Substitutions in an antibody Fv modelled against a YopX domain protein

A phenylalanine on a helix, flanked by aspartates and near an arginine and several glutamates, marked the site studied on a YopX protein domain-containing protein from Mycobacteriaceae. All structures and binding outcomes described here were predicted by a model, and none was measured.

Target sequence: MMADSHLSMFVSNAWRERLGWDTMTSEQQETLAAYGLAMFRQGSDAARSSVRCDDIDKVKYEGRLVILEDGSRWEVDSFDVSTVDMWNADDKIAIIDGVMYNLTDADHADVSEED

Starting antibody Fv: VH: EVQLVESGGGLVQPGRSLRLSCAASGFIVGERTMHWVRQAPGKGLEWVSGIKSRSDKTGYADSVKGRFTISRDNAKNSLYLQMNSLRAEDTALYYCAKNTDDKSHKGSFMDVWGQGTMVTVSS VL: DIQMTQSPSSVSASVGDRVTITCRATQGIYKGLAWYQQKPGKAPKLLIYAISKLHSGVPSRFSGSGSGTDFTLTISSLQPEDFATYYCQQSYNAPVTFGGGTKVEIK

Predicted complex (target, then binder):
């Protein structure tokens, strides 16, 4: 009996109680664990695909617009303009959920991509 | 329906303190940039302070910096302005205003205003 | 801080006239420009934001234009309900600043 497969590492004791794990057949357990892993992988892939990393090409209008090396244009929130005005070309950035993180300066600003 | 209702205005002596409140309905106050704007009798609009959406980042007009503090309480869905060391020049109708939620533009564009609460600073 | 200068300070016009109000910033403000209407005893109402974007519910006779430091609000055919004071506002950065206002009076 292989009750503690490597997939059991992803199902906590609290969740086992809520799911009625020990009342399931081995086939049901394997199916549910495989589904959970698939959903986790799908969520992780979506999260990774939503992170954009690049370098700053230029900062324009004294911190209101950031242009990245890939040519994309990012409007900076009015409360963040003075912060971004201090940023430099070649600073390394990551964009996560509308927030541009300056990895060089350990700083951040709210942004929206322009067309 | 989005509404903003200010309260807490009144007559106060110079050097004293006053706290204004702005009760919001129809939206979550923490999810929008919020502003205080004042208007002295017979005069134009003057921005006083703002607090950024989903953040503790704040801004103040130079005339109030160090004396006024903007804050919000998400549990009460309310915005506040603590006004210390009041001066006669602070006499005005104080408006609470909500920023637009148009995500395609980053700016302080105030689409919903309250009707204001009057603050009079005189001896 | 960015100063906003409106002109004229007041204008008298007849119903049906084209009215133009200008606003000048002391530096470039990109797309950070809004226009507000305020009637006596009332809170301001947003008319136009991001230079030319008409706010929901605002009549199409209102339009905004401009770039850099020079901006214009136009009322293409003045109506009796347009008697009000109009303010420009820079939303480029904080602290936010307003113009001094333009009072539009109907003859």
């Amino acid at each position: 009996m292989m009750a503690d497969s490597h997939l059991s590492m992803f199902v906590s004791n609290a969740w086992r109680e809520r799911l009625g794990w020990d009342t399931m057949t081995s086939e049901q357990q394997e199916t549910l664990a495989a589904y959970g892993l698939a959903m986790f992988r799908q969520g992780s892939d979506a999260a990774r695909s939503s992170v954009r990393c690049d370098d700053i090409d230029k900062v324009k209008y004294e911190g209101r617009l950031v242009i990245l090396e890939d040519g994309s244009r990012w409007e900076v929130d009015s409360f963040d303009v003075s912060t971004v005005d201090m940023w430099n070309a070649d600073d390394k950035i990551a964009i996560i959920d509308g927030v541009m993180y300056n990895l060089t300066d350990a700083d951040h600003a709210d942004v929206s991509e322009e067309d | 329906e989005v509404q903003l209702v200010e309260s807490g205005g009144g007559l106060v002596q110079p050097g004293r303190s006053l706290r204004l409140s702005c009760a919001a309905s129809g939206f979550i106050v923490g999810e929008r940039t919020m502003h205080w704007v004042r208007q002295a009798p017979g005069k134009g609009l003057e921005w006083v302070s703002g607090i950024k959406s989903r953040s503790d980042k704040t801004g103040y007009a130079d005339s109030v910096k160090g004396r006024f503090t903007i804050s919000r309480d998400n549990a009460k869905n309310s915005l506040y302005l603590q006004m210390n060391s009041l001066r006669a020049e602070d006499t005005a109708l104080y408006y609470c205003a909500k920023n637009t939620d148009d995500k395609s533009h980053k700016g302080s564009f105030m689409d919903v205003w309250g009707q204001g609460t009057m603050v009079t600073v005189s001896s | 801080d960015i100063q906003m200068t409106q002109s004229p300070s007041s204008v008298s016009a007849s119903v049906g006239d084209r009215v133009t109000i200008t606003c000048r910033a002391t530096q470039g403000i990109y797309k950070g420009l809004a226009w507000y209407q305020q009637k006596p005893g009332k809170a301001p109402k947003l008319l136009i934001y991001a230079i030319s974007k008409l706010h929901s519910g605002v009549p199409s006779r209102f339009s905004g234009s401009g770039s850099g430091t020079d901006f214009t609000l136009t009322i293409s055919s003045l109506q009796p309900e347009d008697f009000a004071t109009y303010y420009c506002q820079q939303s480029y950065n904080a602290p936010v600043t307003f113009g001094g206002g333009t009072k539009v009076e109907i003859k």

Antibody residues are marked HC (heavy chain) or LC (light chain), and unmarked residues belong to the target. Numbering runs sequentially along each chain. At the start, HC Thr33, HC His35 and HC Lys52 surrounded Phe79, HC Lys106 lay against Glu75 to Asp77, and LC Tyr30 and LC Tyr92 met Tyr61 and Arg64. Each mutant was built from and compared with the current lead, the best design up to that point.

The first mutant combined HC arginine 54 to glycine in CDR-H2 with LC alanine 94 to proline in CDR-L3. The arginine had no lasting target contact, and the alanine only grazed Ser78. Predicted binding was stronger, and both substitutions were kept. The proline rested against Phe79, which lost its contact with HC His35, while the glycine stayed clear of the target. A proline ring suits an aromatic face, but neither substitution was tested alone.

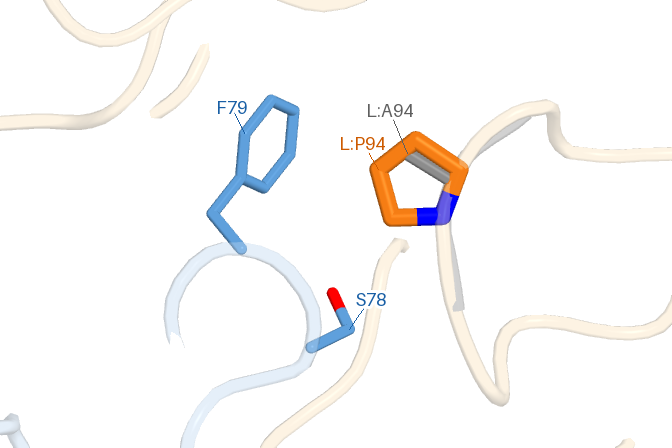
LC alanine 94 to proline beside Ser78 and Phe79, with the old side chain gray, the new one orange and target residues blue. Only one of the repeated predictions is pictured each time, with dashes for its possible hydrogen bonds; some don't hold up in repeat predictions, and the text doesn't count them.

LC tyrosine 92 to glutamine replaced a CDR-L3 residue that lay against Tyr61 and Arg64 and hydrogen bonded to both. This mutant scored above the current lead and succeeded it. Glutamine preserved the bond to the Tyr61 backbone and both interactions with Arg64, but no longer packed against Tyr61, and LC Ser91 lost its backbone bond to Arg64. A slimmer side chain may have fitted better here.

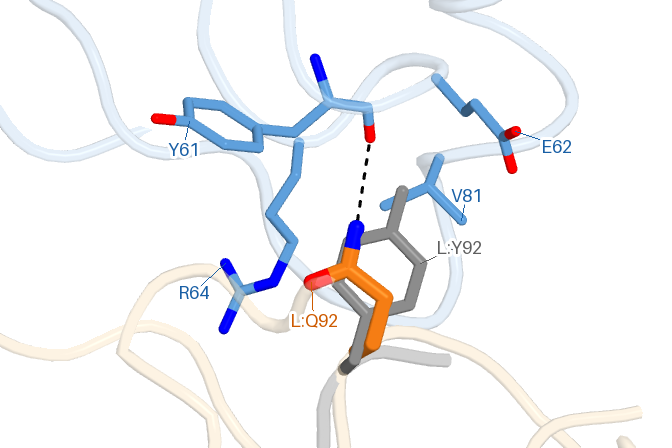
LC tyrosine 92 to glutamine, with Tyr61, Glu62, Arg64 and Val81.

In CDR-L1, LC tyrosine 30 to arginine exchanged a residue that touched Tyr61, Arg64, Leu65 and Glu114 and hydrogen bonded to Arg73 and Glu114. Predicted binding was much weaker. The arginine formed salt bridges with Glu75 and Glu114 but brought its positive charge close to Arg64, and LC Lys31 lost its salt bridge to Glu114. Repulsion and reduced packing probably outweighed the new ion pairs.

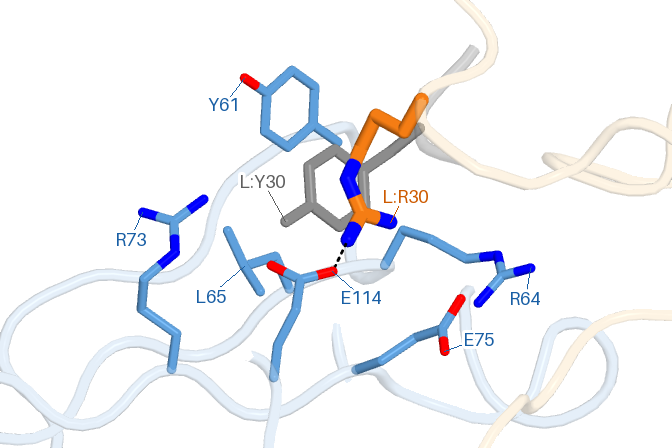
LC tyrosine 30 to arginine among Tyr61, Arg64, Glu75 and Glu114.

LC tyrosine 30 to serine was paired with LC proline 94 to glutamate, altering the residues that covered the Tyr61 patch and Phe79, respectively. By the model, this mutant was far less likely to bind. It could not be placed reliably on the target, so its contacts were unknown. Losing both rings plausibly removed too much packing surface.

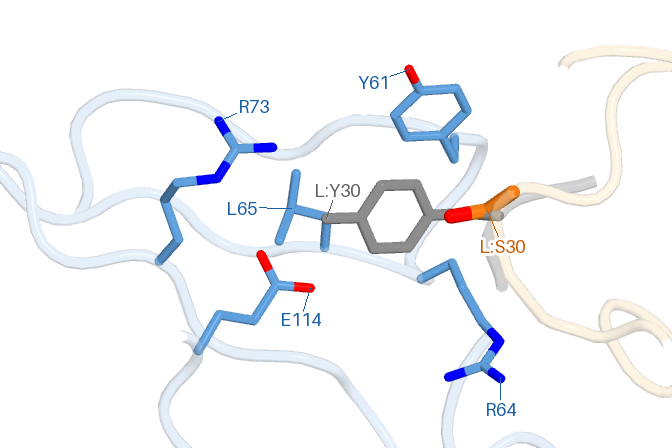
LC tyrosine 30 to serine, overlaid on the earlier pose near Tyr61, Arg64, Leu65 and Glu114.

LC glycine 32 to serine added a side chain at a CDR-L1 position in marginal contact with Arg64. The substitution was predicted to be neutral and was set aside. The serine hydrogen bonded to Arg64, while the HC Lys106 backbone stopped doing so, suggesting an even exchange.

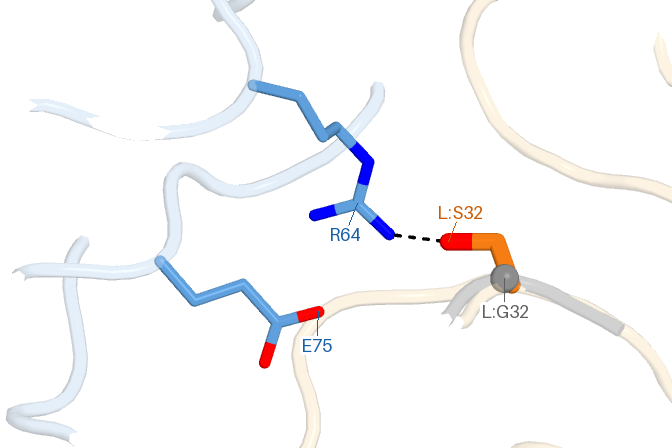
LC glycine 32 to serine beside Arg64 and Glu75.

Another mutant joined LC tyrosine 30 to arginine with LC serine 91 to arginine. The tyrosine spanned Tyr61, Arg64, Leu65 and Glu114, whereas the serine only brushed Arg64 and Ser78. The pair scored far below the current lead. No dependable pose emerged, although two added positive charges near Arg64 offered a likely explanation.

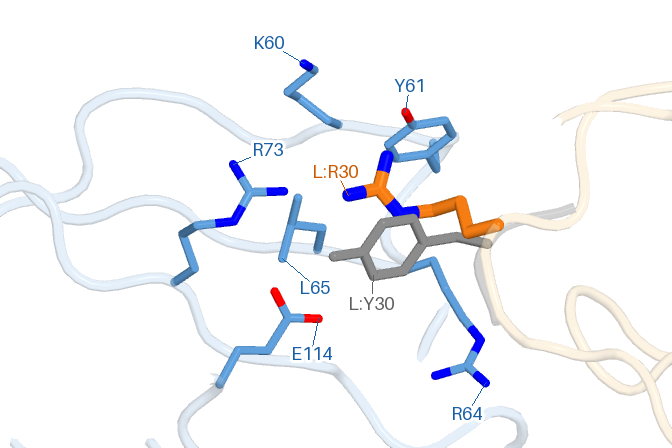
LC tyrosine 30 to arginine, overlaid on the earlier pose near Lys60, Tyr61, Arg64 and Glu114.

LC glycine 32 to serine was then combined with LC glutamine 92 to leucine. The glycine scarcely reached Arg64, and the glutamine hydrogen bonded to Tyr61 and Arg64. This mutant was predicted to bind better and became the current lead. Leucine gave up the Tyr61 bond but still lay against Arg64, which now bonded to LC Ser32 and the backbones of LC Ser91 and LC Leu92. Because the serine alone had been neutral, the gain probably depended on the leucine, by itself or together with the serine.

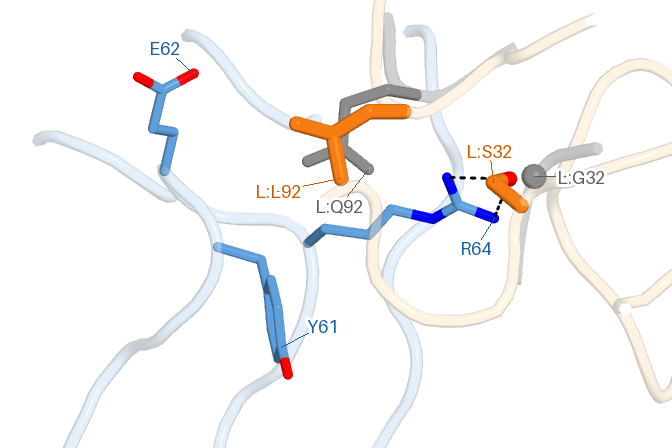
LC glutamine 92 to leucine and LC glycine 32 to serine, with Tyr61, Glu62 and Arg64.

HC threonine 100 to isoleucine altered a CDR-H3 residue with no persistent target contact. Predicted binding was essentially unchanged, and the threonine stayed. The isoleucine did not engage the target either.

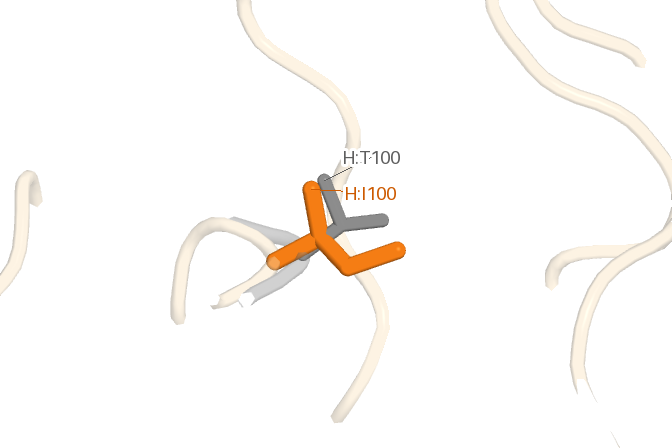
HC threonine 100 to isoleucine, with no target residue close enough to draw.

HC lysine 57 to isoleucine accompanied HC lysine 106 to arginine. The former lysine paired with Asp80, and the latter stretched along Glu75, Val76, Asp77, Val111 and Ser112. The mutant scored level with the current lead and was not adopted. Isoleucine traded the Asp80 salt bridge for contact with Phe79, while arginine gained a salt bridge to Asp77 and hydrogen bonds to Val111 and Ser112. Gains and losses may have cancelled.

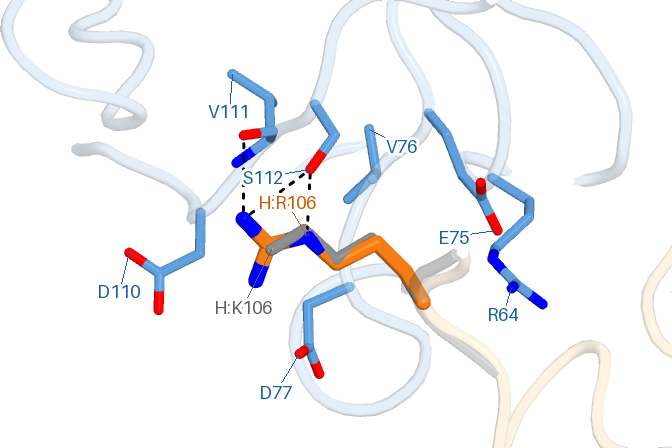
HC lysine 106 to arginine beside Glu75, Asp77, Val111 and Ser112.

HC lysine 103 to arginine changed a CDR-H3 residue that just reached Ser112. The model found binding about equally likely, so the lysine remained. Arginine carried the same charge and was just as peripheral.

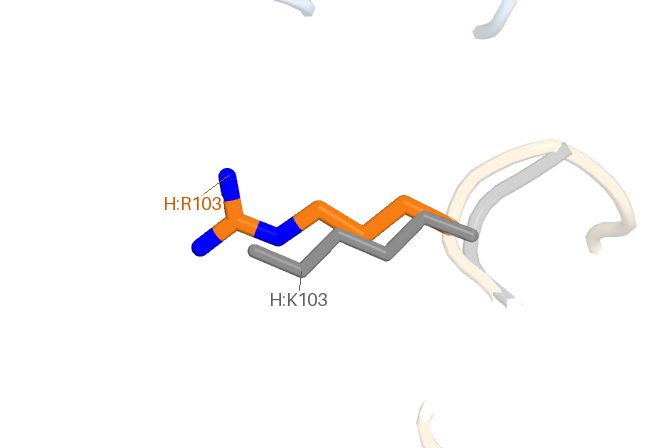
HC lysine 103 to arginine, with no target residue in drawing range.

In the same loop, HC serine 104 to glycine was tested with HC glycine 107 to serine. The original serine bonded to Ser112 through its backbone, and the original glycine lightly touched Arg64, Glu75 and Ser78. Together they were predicted to be deleterious. HC Ser107 gained a hydrogen bond to Arg64, but the Ser112 bond disappeared, as did an HC Lys106 backbone bond to Ser78 and the packing of LC Tyr30 against Arg64. Moving the glycine may have reshaped the loop unfavorably.

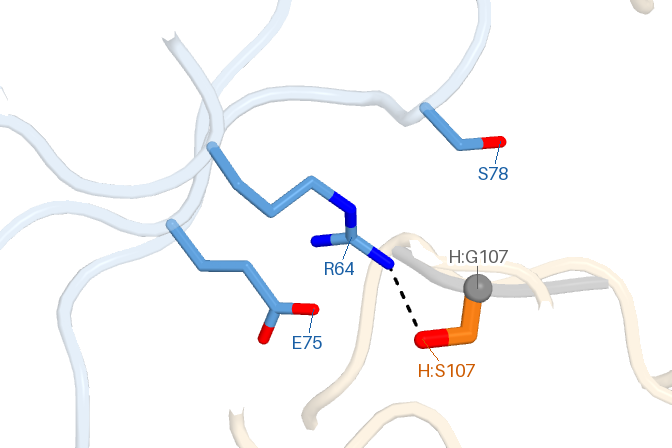
HC glycine 107 to serine near Arg64, Glu75 and Ser78.

LC proline 95 to valine affected a CDR-L3 residue that made no stable contact with the target. The substitution was predicted to be beneficial and was carried forward. Valine also stayed off the target, but LC Pro94 now met Ser78 and HC Lys57 met Phe79, while HC His35 lost contact with Phe79 and LC Asn93 with Val81. The effect was probably indirect, through the shape of the loop.

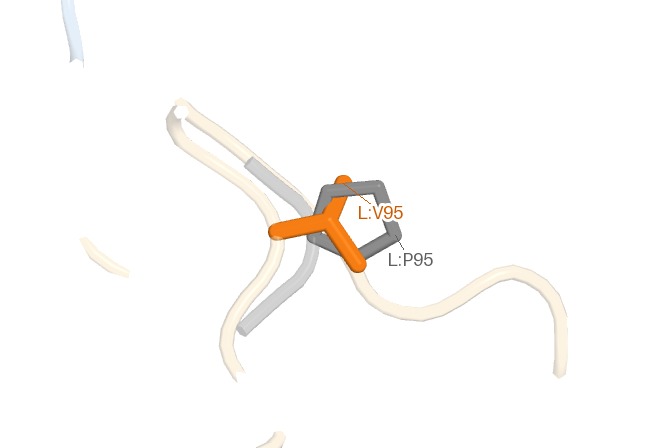
LC proline 95 to valine, with no target residue near enough to show.

LC leucine 92 to tyrosine restored the starting residue where leucine lay against Arg64. The mutant was predicted to bind worse. Tyrosine added contacts with Tyr61 and Glu62, yet LC Gln27 lost its bond to Glu62, and LC Tyr30 no longer packed against Arg64 or Leu65. The large ring apparently competed with its neighbors, consistent with the earlier preference for glutamine.

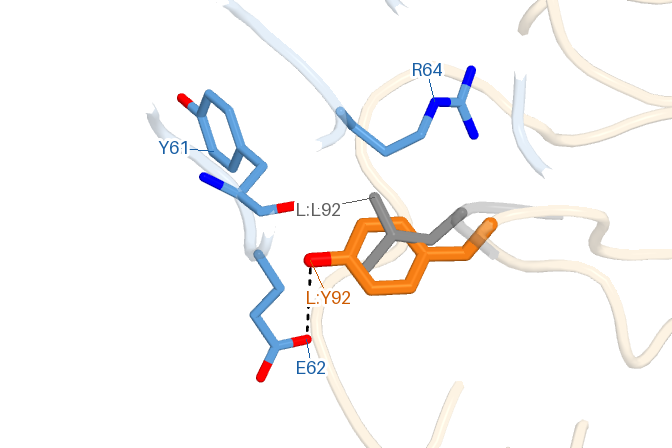
LC leucine 92 to tyrosine, with Tyr61, Glu62 and Arg64.

LC glycine 28 to aspartate placed an acid at a CDR-L1 position that skimmed Tyr61. Predicted binding held steady, and the glycine was retained. The aspartate settled against Tyr61, but this extra contact seemed to add little.

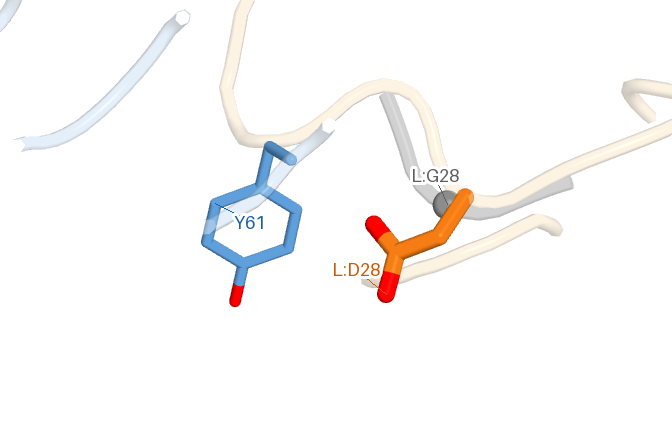
LC glycine 28 to aspartate beside Tyr61.

HC serine 104 to arginine enlarged a residue that, in the current lead, only grazed Glu75 and Ser112. It scored about the same and was not kept. Despite the nearby acid, the arginine formed no salt bridge and remained at the margin.

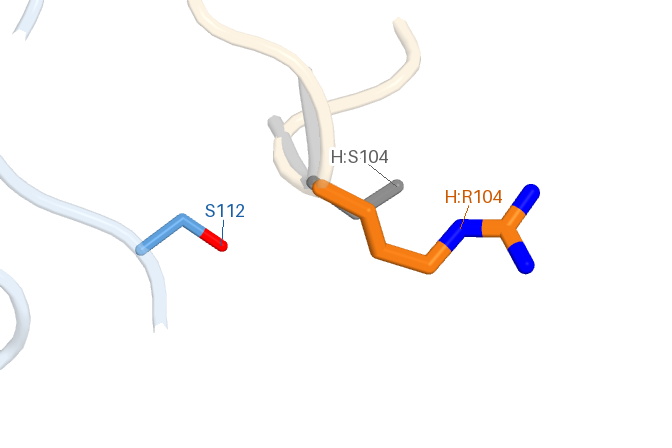
HC serine 104 to arginine near Ser112.

HC lysine 52 to phenylalanine was combined with HC lysine 106 to isoleucine. The former lysine touched Asp77 and Phe79 and formed salt bridges with Asp80 and Asp110. The latter lay across the Glu75 and Val111 strands, with backbone bonds to Glu75 and Ser78. Predicted binding was far weaker. Both replacements retained much of the packing, but those salt bridges and backbone bonds were gone. Removing two positive charges from an acidic surface was the likely cause, though their separate contributions were unresolved.

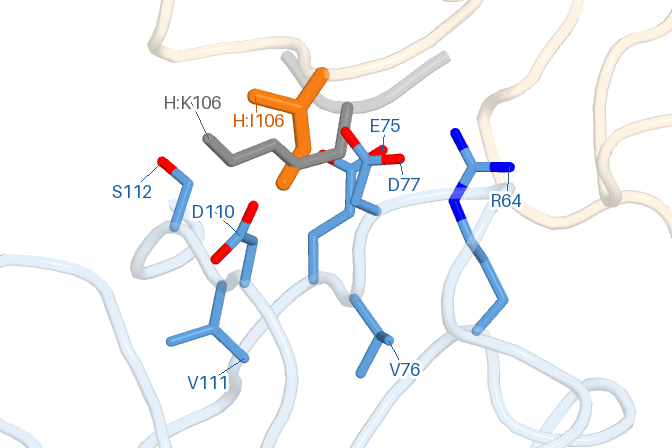
HC lysine 106 to isoleucine beside Glu75, Asp77, Val111 and Ser112.

HC glycine 50 to arginine introduced a long side chain at a CDR-H2 position in faint contact with Phe79. The mutant scored far below the current lead. The arginine lay against Phe79 and hydrogen bonded to Ser78, while HC Lys52 lost contact with Asp77. These contacts did not explain so large a drop, although crowding was possible.

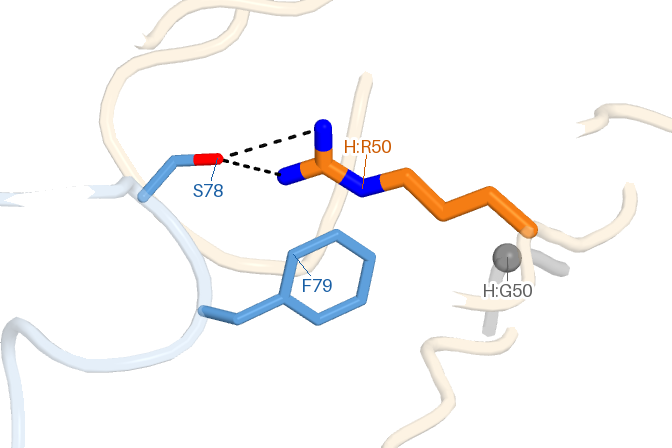
HC glycine 50 to arginine beside Ser78 and Phe79.

The best design overall carried HC arginine 54 to glycine, LC glycine 32 to serine, LC tyrosine 92 to leucine, LC alanine 94 to proline and LC proline 95 to valine. It was predicted to bind far better than the starting Fv, and its interface was modelled with confidence.

Final sequence: VH: EVQLVESGGGLVQPGRSLRLSCAASGFIVGERTMHWVRQAPGKGLEWVSGIKSGSDKTGYADSVKGRFTISRDNAKNSLYLQMNSLRAEDTALYYCAKNTDDKSHKGSFMDVWGQGTMVTVSS VL: DIQMTQSPSSVSASVGDRVTITCRATQGIYKSLAWYQQKPGKAPKLLIYAISKLHSGVPSRFSGSGSGTDFTLTISSLQPEDFATYYCQQSLNPVVTFGGGTKVEIK

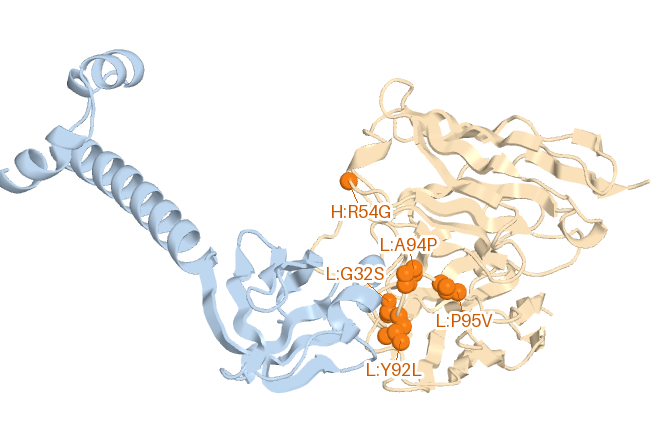
The final complex, with the target pale blue, the antibody pale orange and side chains that differ from the start as orange spheres.

Overall, the predictions favored a binder that surrounded Phe79 and offered positive charge to the nearby acids. HC Thr33, HC Lys52, HC Lys57 and LC Pro94 enclosed the ring, with HC Lys52 also pairing with Asp80 and Asp110. A long basic residue suited HC position 106, along Glu75 to Asp77. Around Arg64, the model preferred tyrosine at LC position 30, leucine rather than tyrosine at LC position 92, and uncharged hydrogen bond partners. Just off the interface, it favored valine over proline at LC position 95. The predictions argued against adding positive charge beside Arg64, making HC positions 52 and 106 both hydrophobic, placing arginine at HC position 50, or shifting the CDR-H3 glycine. Added contacts alone were a poor guide, especially when neighboring residues lost theirs.